# Reshaping a nanobody interface with GlcG

The starting design was a 113-residue nanobody directed at the GlcG protein from Gammaproteobacteria.

Target sequence: MSELTLEQANKLISKTLQTAREKEMPPIAVAVLDTGAHLKAFQREDGVSFMRVHIAQAKAWGALGMATDSSAIADRYAQDDLQRGFVNALNAMTGGQLIPLPGGVLVRNSDGLVIGAVGAAGGLSNEDEECVFAAIESLGLHR

Starting nanobody: QVQLQESGGGLVQPGGSLRLSCAASGTDLGIYGAGWYRQAPGKERELVASIDFDGYIYYAESVEGRFTISRDNVKNTLYLQMNSLKPEDTAMYYCRDGLYGSWGQGTQVTVSS

Predicted starting complex, target first:
């Protein structure tokens, strides 16, 4: 399968949210994008700010657009002025579609093909990412 | 390289107060957020409080109303004011950054029975 199904997307969201509650994190928003970076599924917990709705989507969008998890985009952004300038230019060109923070993760099939991305926002960004990792693993999908 | 240095722990009587500090370098607590976690003997680390880039603050239910998280973005320092301390607050308290998830060495808080 070269794309996530809606059923898989909803399960990824459910497991991400479940992990966040087990970790007693702040409320989070979770978005799943297809390989064309179109929104496939989305849920947010009560109390999450509207900023996190956009951040969750942007984390996944940036991961697809730069072909790497958004944590690696965050590393580039922190590296030097050349990398920051480049990431800022990409963000401006796309109209605010990406954010250089952990929590956006590429989802792969068993052959290593990217089949979508998941983004989460609401807790600390590294913990948002950990919840997504757990969800991908729980469905037998790959990072 | 992220470095996080906690301080301010100690022994205190029930009902007392302590103020924890966490000085950070190699990350920016104002941009990436940060949190305080605690670990009692034999238990998992648990989130106590966090503060994000936009000033959004979250508290664990067990500490809400008693603990106050704050930060000084100029000094890149995170604080936890702990009031009305209870024996169940006894734990090692850790600072964690939001970018890399790095941990400090911890500072012990002991509330005497």
């Amino acid at each position: 399968m070269s794309e996530l199904t809606l059923e898989q997307a909803n399960k990824l969201i459910s497991k991400t949210l479940q992990t966040a509650r087990e970790k007693e994190m702040p409320p989070i928003a979770v978005a799943v994008l297809d390989t064309g970076a179109h929104l496939k599924a989305f849920q947010r917990e009560d109390g999450v700010s509207f900023m996190r709705v956009h951040i969750a989507q942007a984390k996944a969008w940036g991961a697809l657009g730069m072909a790497t998890d958004s944590s690696a985009i965050a590393d580039r952004y922190a590296q030097d002025d050349l990398q920051r300038g480049f990431v800022n230019a990409l963000n401006a060109m796309t109209g605010g579609q990406l954010i250089p923070l952990p929590g956006g993760v590429l989802v792969r099939n068993s052959d290593g093909l990217v089949i979508g991305a998941v983004g989460a926002a609401g807790g600390l960004s590294n913990e948002d990412e950990e919840c997504v990792f757990a969800a991908i693993e729980s469905l037998g999908l790959h990072r | 390289q992220v470095q996080l240095q906690e301080s301010g722990g100690g022994l205190v009587q029930p009902g007392g107060s302590l103020r924890l500090s966490c000085a950070a370098s190699g990350t920016d607590l104002g941009i990436y957020g940060a949190g305080w976690y605690r670990q009692a003997p034999g238990k998992e680390r648990e989130l106590v409080a966090s503060i994000d880039f936009d000033g959004y603050i979250y508290y664990a239910e067990s500490v809400e109303g008693r603990f106050t998280i704050s930060r000084d973005n100029v000094k890149n320092t995170l604080y936890l004011q702990m009031n009305s301390l209870k024996p169940e607050d006894t734990a090692m308290y850790y600072c964690r950054d939001g970018l890399y998830g790095s941990w400090g060495q911890g500072t012990q808080v002991t509330v005497s029975s």

Every structure and outcome here was computed, and none was measured at the bench. Residues are numbered sequentially along each chain, without an antibody numbering scheme.

In the starting model, Tyr32 of CDR1 rested on target Leu101. In CDR2, Asp52 and Asp54 formed salt bridges with target Arg52, Phe53 lay against target Met51 and Ile55, and Tyr58 covered target Met25, Pro26 and Pro27.

In CDR3, Arg96 paired with target Glu127 and Glu130, Gly98 made a backbone-to-backbone hydrogen bond with target Asn126, Leu99 met target Pro102, and Tyr100 hydrogen-bonded to target Asp75. From the framework, Tyr37 touched target Leu124 and Glu127, Leu47 touched target Pro26, and Glu46 sat near the like charge of target Glu24.

Each mutant was made from, and compared with, the incumbent, meaning the best design up to that point.

## 1. Gly33 to Met

Changing Gly33 to Met in CDR1 made the modelled interface deteriorate. Glycine had only grazed target Leu124, whereas methionine lay against target Gly123 and Leu124. Binder Tyr56 also gained contacts with target Gly47 and Ser49. These gains did not explain the setback, and the starting design remained the incumbent.

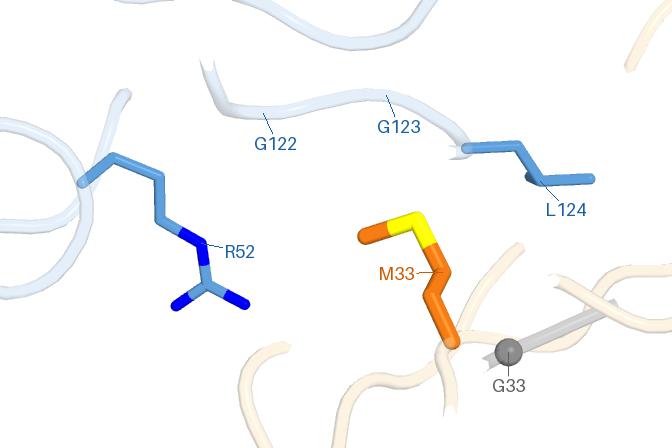
Gly33 to Met beside target Arg52, Gly122, Gly123 and Leu124, with the old side chain gray, the new one orange and target residues blue. Each close-up shows one of several predicted models, with close polar atoms joined by dashes; the description keeps to bonds found in a majority of the models.

## 2. Asp97 to Asn

With Asp97 to Asn in CDR3, the modelled interface deteriorated sharply. The aspartate had scarcely touched target Leu124 and Asn126, yet the mutant could not be placed reliably on the target. Asparagine has a similar shape but no charge, so the carboxylate may have supported the loop's conformation.

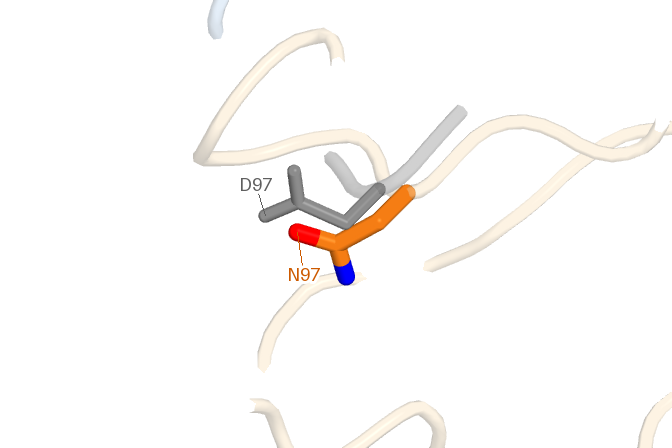
Asp97 to Asn, with no target residue near enough to be drawn.

## 3. Asp52 to Ala

The modelled interface deteriorated after the CDR2 replacement Asp52 to Ala. Aspartate had packed against target Arg52 and formed a salt bridge with it, while alanine hardly reached it. Binder Phe53 also traded target Met51 for Leu101. Losing the charge pair was the likeliest cost.

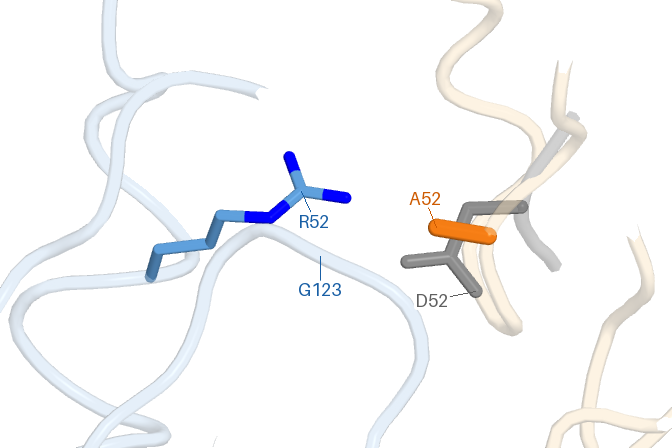
Asp52 to Ala beside target Arg52 and Gly123.

## 4. Tyr58 to Arg

Tyr58 to Arg in CDR2 caused a large deterioration of the modelled interface. Tyrosine had covered target Met25, Pro26 and Pro27, and with arginine no dependable arrangement emerged. Aromatic rings stack well on prolines, and a flexible, charged chain was probably a poor substitute.

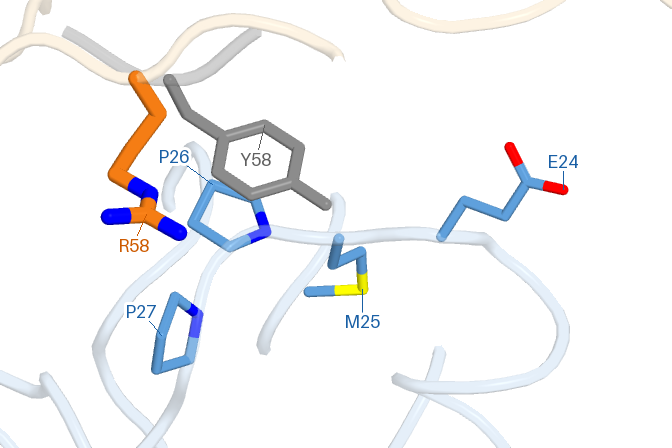
Tyr58 to Arg beside target Glu24, Met25, Pro26 and Pro27.

## 5. Phe53 to Ile

On changing Phe53 to Ile in CDR2, the modelled interface deteriorated greatly. Phenylalanine had reached Met51 and Ile55 on a target helix, but isoleucine touched target Leu101 instead. Hydrophobicity alone was apparently insufficient without the ring's reach and flat shape.

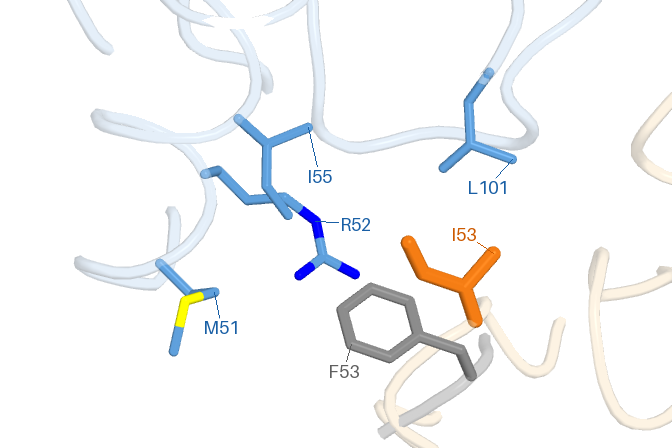
Phe53 to Ile among target Met51, Arg52, Ile55 and Leu101.

## 6. Tyr32 to Phe

With Tyr32 to Phe in CDR1, the modelled interface improved. The ring kept its contact with target Leu101 and added target Ala78, while binder Leu99 gained target Ala74. Removing the hydroxyl plausibly let the ring settle against this nonpolar patch. This mutant became the incumbent.

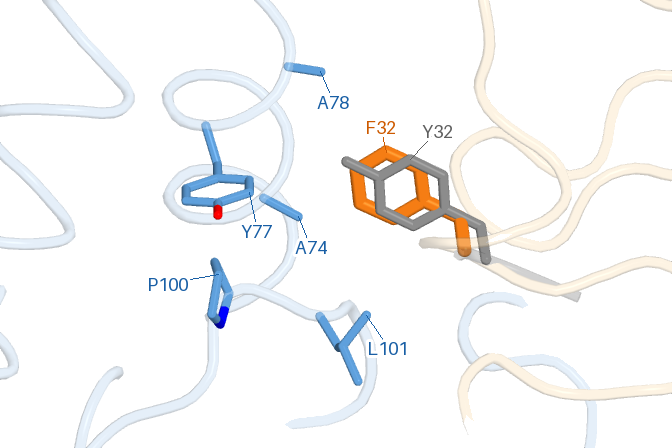
Tyr32 to Phe among target Ala74, Tyr77, Ala78, Pro100 and Leu101.

## 7. Tyr100 to Val

The CDR3 replacement Tyr100 to Val made the modelled interface deteriorate severely. Tyrosine had lain against target Asp75 and hydrogen-bonded to it, whereas the short, nonpolar valine only skimmed that area. Neighbouring contacts shifted, and binder Gly98 lost its backbone bond to target Asn126. Both the length and the hydroxyl of tyrosine may have mattered.

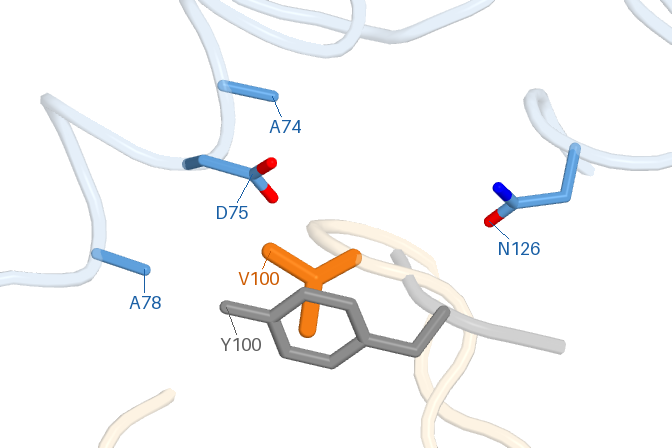
Tyr100 to Val near target Ala74, Asp75, Ala78 and Asn126.

## 8. Leu99 to Ala

The modelled interface deteriorated steeply with Leu99 to Ala in CDR3. Leucine had spanned target Ala74 and Pro102, and the mutant's placement was too uncertain to interpret. Shortening the side chain probably removed a hydrophobic anchor.

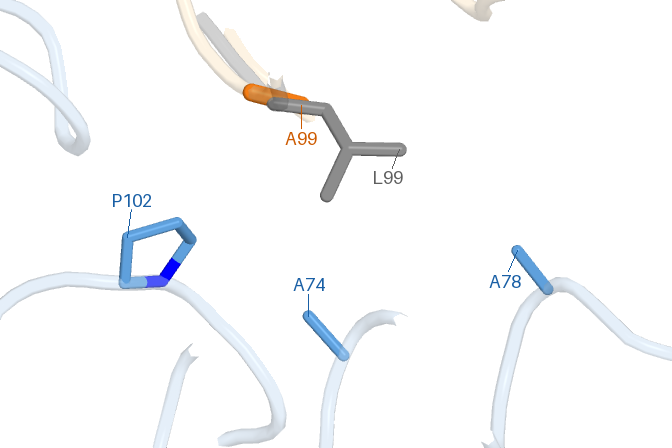
Leu99 to Ala near target Ala74, Ala78 and Pro102.

## 9. Phe53 to Trp

Changing Phe53 to Trp made the modelled interface deteriorate. Tryptophan met target Met51 and Ile55 just as phenylalanine had, so the contacts offered no explanation. The loss was milder than with isoleucine, suggesting a preference for an aromatic ring of phenylalanine's size.

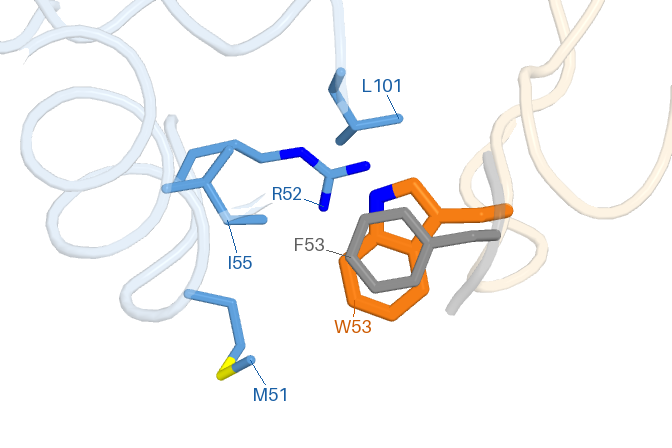
Phe53 to Trp among target Met51, Arg52, Ile55 and Leu101.

## 10. Leu99 to Tyr

After Leu99 to Tyr, the modelled interface deteriorated sharply. Tyrosine retained target Ala74 and Pro102 and added hydrogen bonds to target Asp75 and the backbone of Ala74. However, binder Tyr100 lost its own bond to that aspartate, and binder Phe32 lost target Ala78. The larger side chain seemingly made its gains at its neighbours' expense.

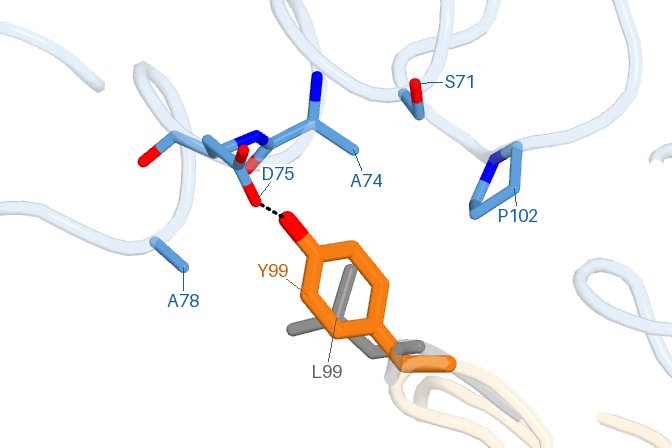
Leu99 to Tyr among target Ser71, Ala74, Asp75, Ala78 and Pro102.

## 11. Tyr56 to Trp

The modelled interface improved after the CDR2 replacement Tyr56 to Trp. Tyrosine had leaned only on target Arg52. Tryptophan kept that contact and extended over target Pro27, Val48, Ser49 and Gly122, so its broader ring probably covered surface that had been underused. The new incumbent carried Phe32 and Trp56.

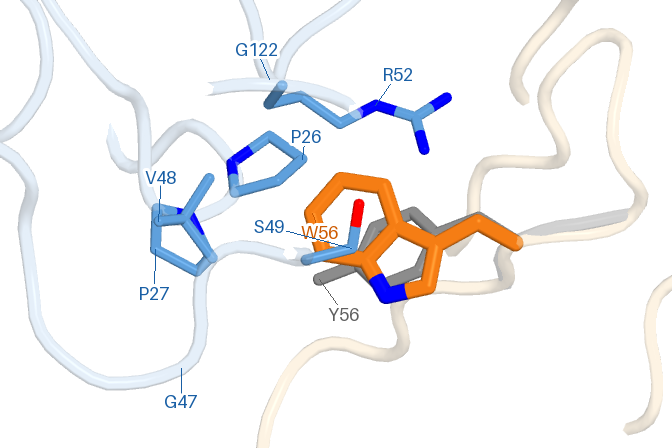
Tyr56 to Trp among target Pro27, Val48, Ser49, Arg52 and Gly122.

## 12. Tyr100 to Gln

Tyr100 to Gln brought a large deterioration of the modelled interface. Glutamine bonded through its backbone to target Asn126 but did not take over tyrosine's hold on target Asp75. Binder Leu99 also lost target Pro102, and binder Trp56 lost target Ser49. A hydrogen-bond donor apparently needed suitable reach and geometry here.

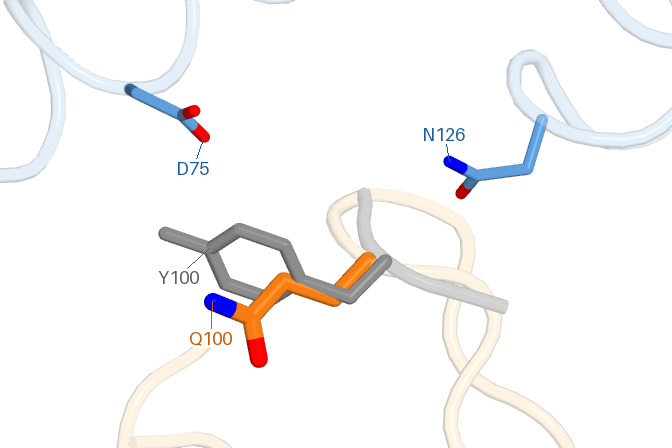
Tyr100 to Gln near target Asp75 and Asn126.

## 13. Tyr100 to Trp

With Tyr100 to Trp, the modelled interface deteriorated greatly. Tryptophan lay against target Ala74 and Asp75 without reproducing tyrosine's hydrogen bond. The backbone bond of binder Gly98 moved from target Asn126 to Ser125, and binder Phe32 and Leu99 lost target Ala78 and Ala74, respectively. An aromatic ring alone did not seem to suffice.

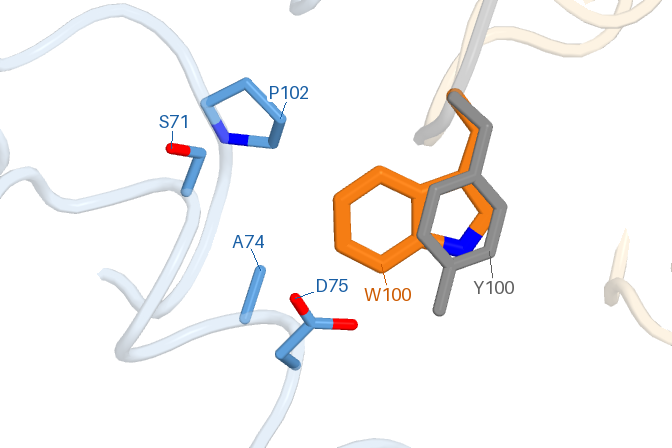
Tyr100 to Trp near target Ser71, Ala74, Asp75 and Pro102.

## 14. Tyr100 to Leu

The modelled interface deteriorated severely on changing Tyr100 to Leu. Leucine left target Asp75 for Ala78, which binder Phe32 ceased to touch amid other rearrangements. Valine, glutamine, tryptophan and leucine all lacked the hydrogen bond to target Asp75, making its loss the simplest shared explanation.

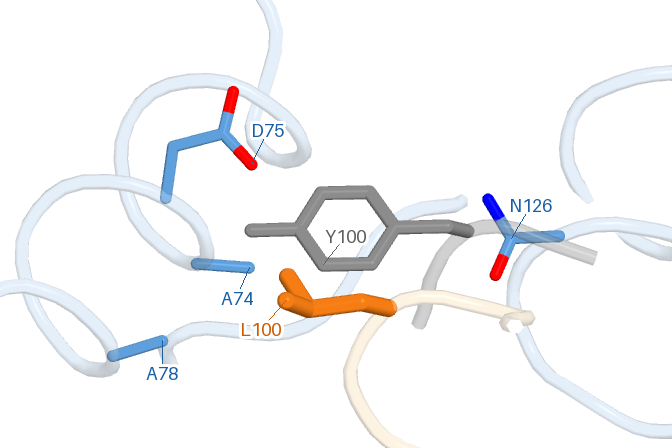
Tyr100 to Leu near target Ala74, Asp75, Ala78 and Asn126.

## 15. Leu99 to Phe

Changing Leu99 to Phe made the modelled interface deteriorate steeply. The ring kept target Ala74 but exchanged Pro102 for Ala78 and Leu101. Binder Phe32 lost target Ala78, binder Arg96 lost its salt bridge to target Glu130, and binder Gly98 switched from target Asn126 to Ser125. With alanine apparently too small and both aromatics too bulky, leucine seemed to match the available space.

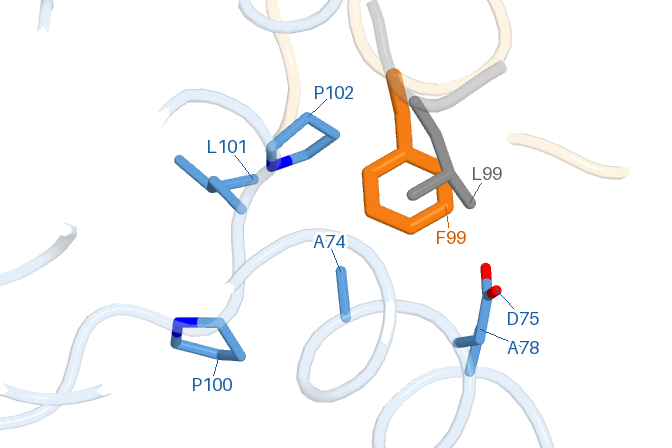
Leu99 to Phe among target Ala74, Ala78, Leu101 and Pro102.

## 16. Gly101 to His

After Gly101 to His in CDR3, the modelled interface deteriorated. Glycine had merely brushed target Asn126, while histidine packed against it and hydrogen-bonded to target Glu129 and Glu130. Other contacts came and went, with binder Tyr37, Asp52 and Trp56 losing their packing against target Leu124, Arg52 and Val48, respectively. The local gain may have disturbed the wider fit.

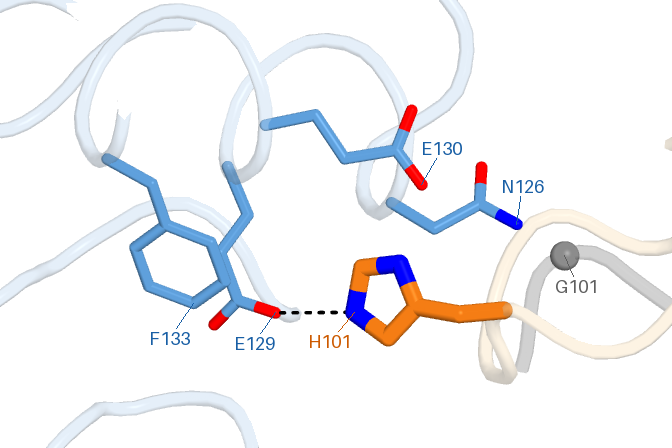
Gly101 to His beside target Asn126, Glu129, Glu130 and Phe133.

## 17. Ile31 to Trp

Changing Ile31 to Trp in CDR1 improved the modelled interface. Isoleucine had hardly reached target Leu101, whereas tryptophan lay against target Tyr77, Ile99, Pro100 and Leu101 and hydrogen-bonded to the backbone of that proline. Binder Phe53 gained target Ile99 and Leu101 while giving up Met51, and binder Phe32 gained target Ala74. The indole, a broad ring with an NH donor, plausibly suited a nonpolar patch with an available backbone carbonyl. This mutant became the incumbent.

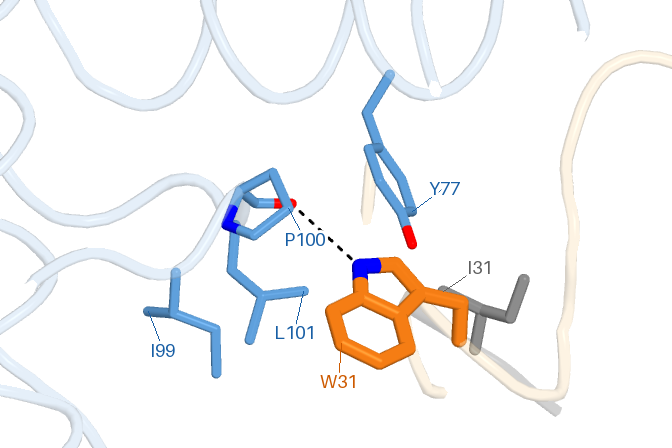
Ile31 to Trp beside target Tyr77, Ile99, Pro100 and Leu101.

## The resulting design

The best design combined Ile31 to Trp, Tyr32 to Phe and Tyr56 to Trp. Its modelled interface was greatly improved over the start and was predicted with confidence.

Final nanobody: QVQLQESGGGLVQPGGSLRLSCAASGTDLGWFGAGWYRQAPGKERELVASIDFDGWIYYAESVEGRFTISRDNVKNTLYLQMNSLKPEDTAMYYCRDGLYGSWGQGTQVTVSS

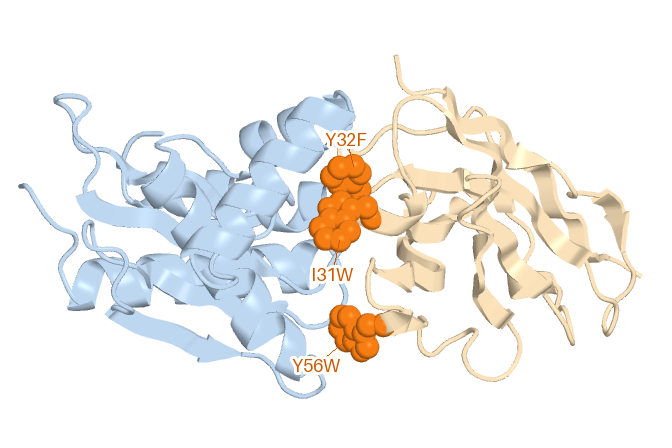
The whole final complex, with the target pale blue, the binder pale orange and the changed side chains Trp31, Phe32 and Trp56 as orange spheres.

## What this target wants from a binder

The predictions favored aromatic cover over two regions. Binder Trp31, Phe32 and Phe53 surrounded target Leu101 and its largely nonpolar neighbours, while binder Trp56 and Tyr58 covered the loops around target Pro27. Tryptophan helped at binder positions 31 and 56, where the original residues made little contact, but phenylalanine was preferred at 53.

They also favored keeping the polar pairings: binder Asp52 and Asp54 with target Arg52, binder Tyr37 and Arg96 with target Glu127, and the backbone of binder Gly98 with target Asn126. Of those binder residues, only Asp52 was tested by replacement. CDR3 did best unchanged, with an acidic Asp97, a medium-sized aliphatic Leu99, Tyr100 bonded to target Asp75, and a small Gly101.

The models argued against removing the charge at binder positions 52 or 97, giving up the rings at 53 or 58, resizing 99, or replacing the tyrosine at 100. They also disfavored methionine at 33 and histidine at 101, where enlarging a glycine added local contacts yet left a poorer modelled interface.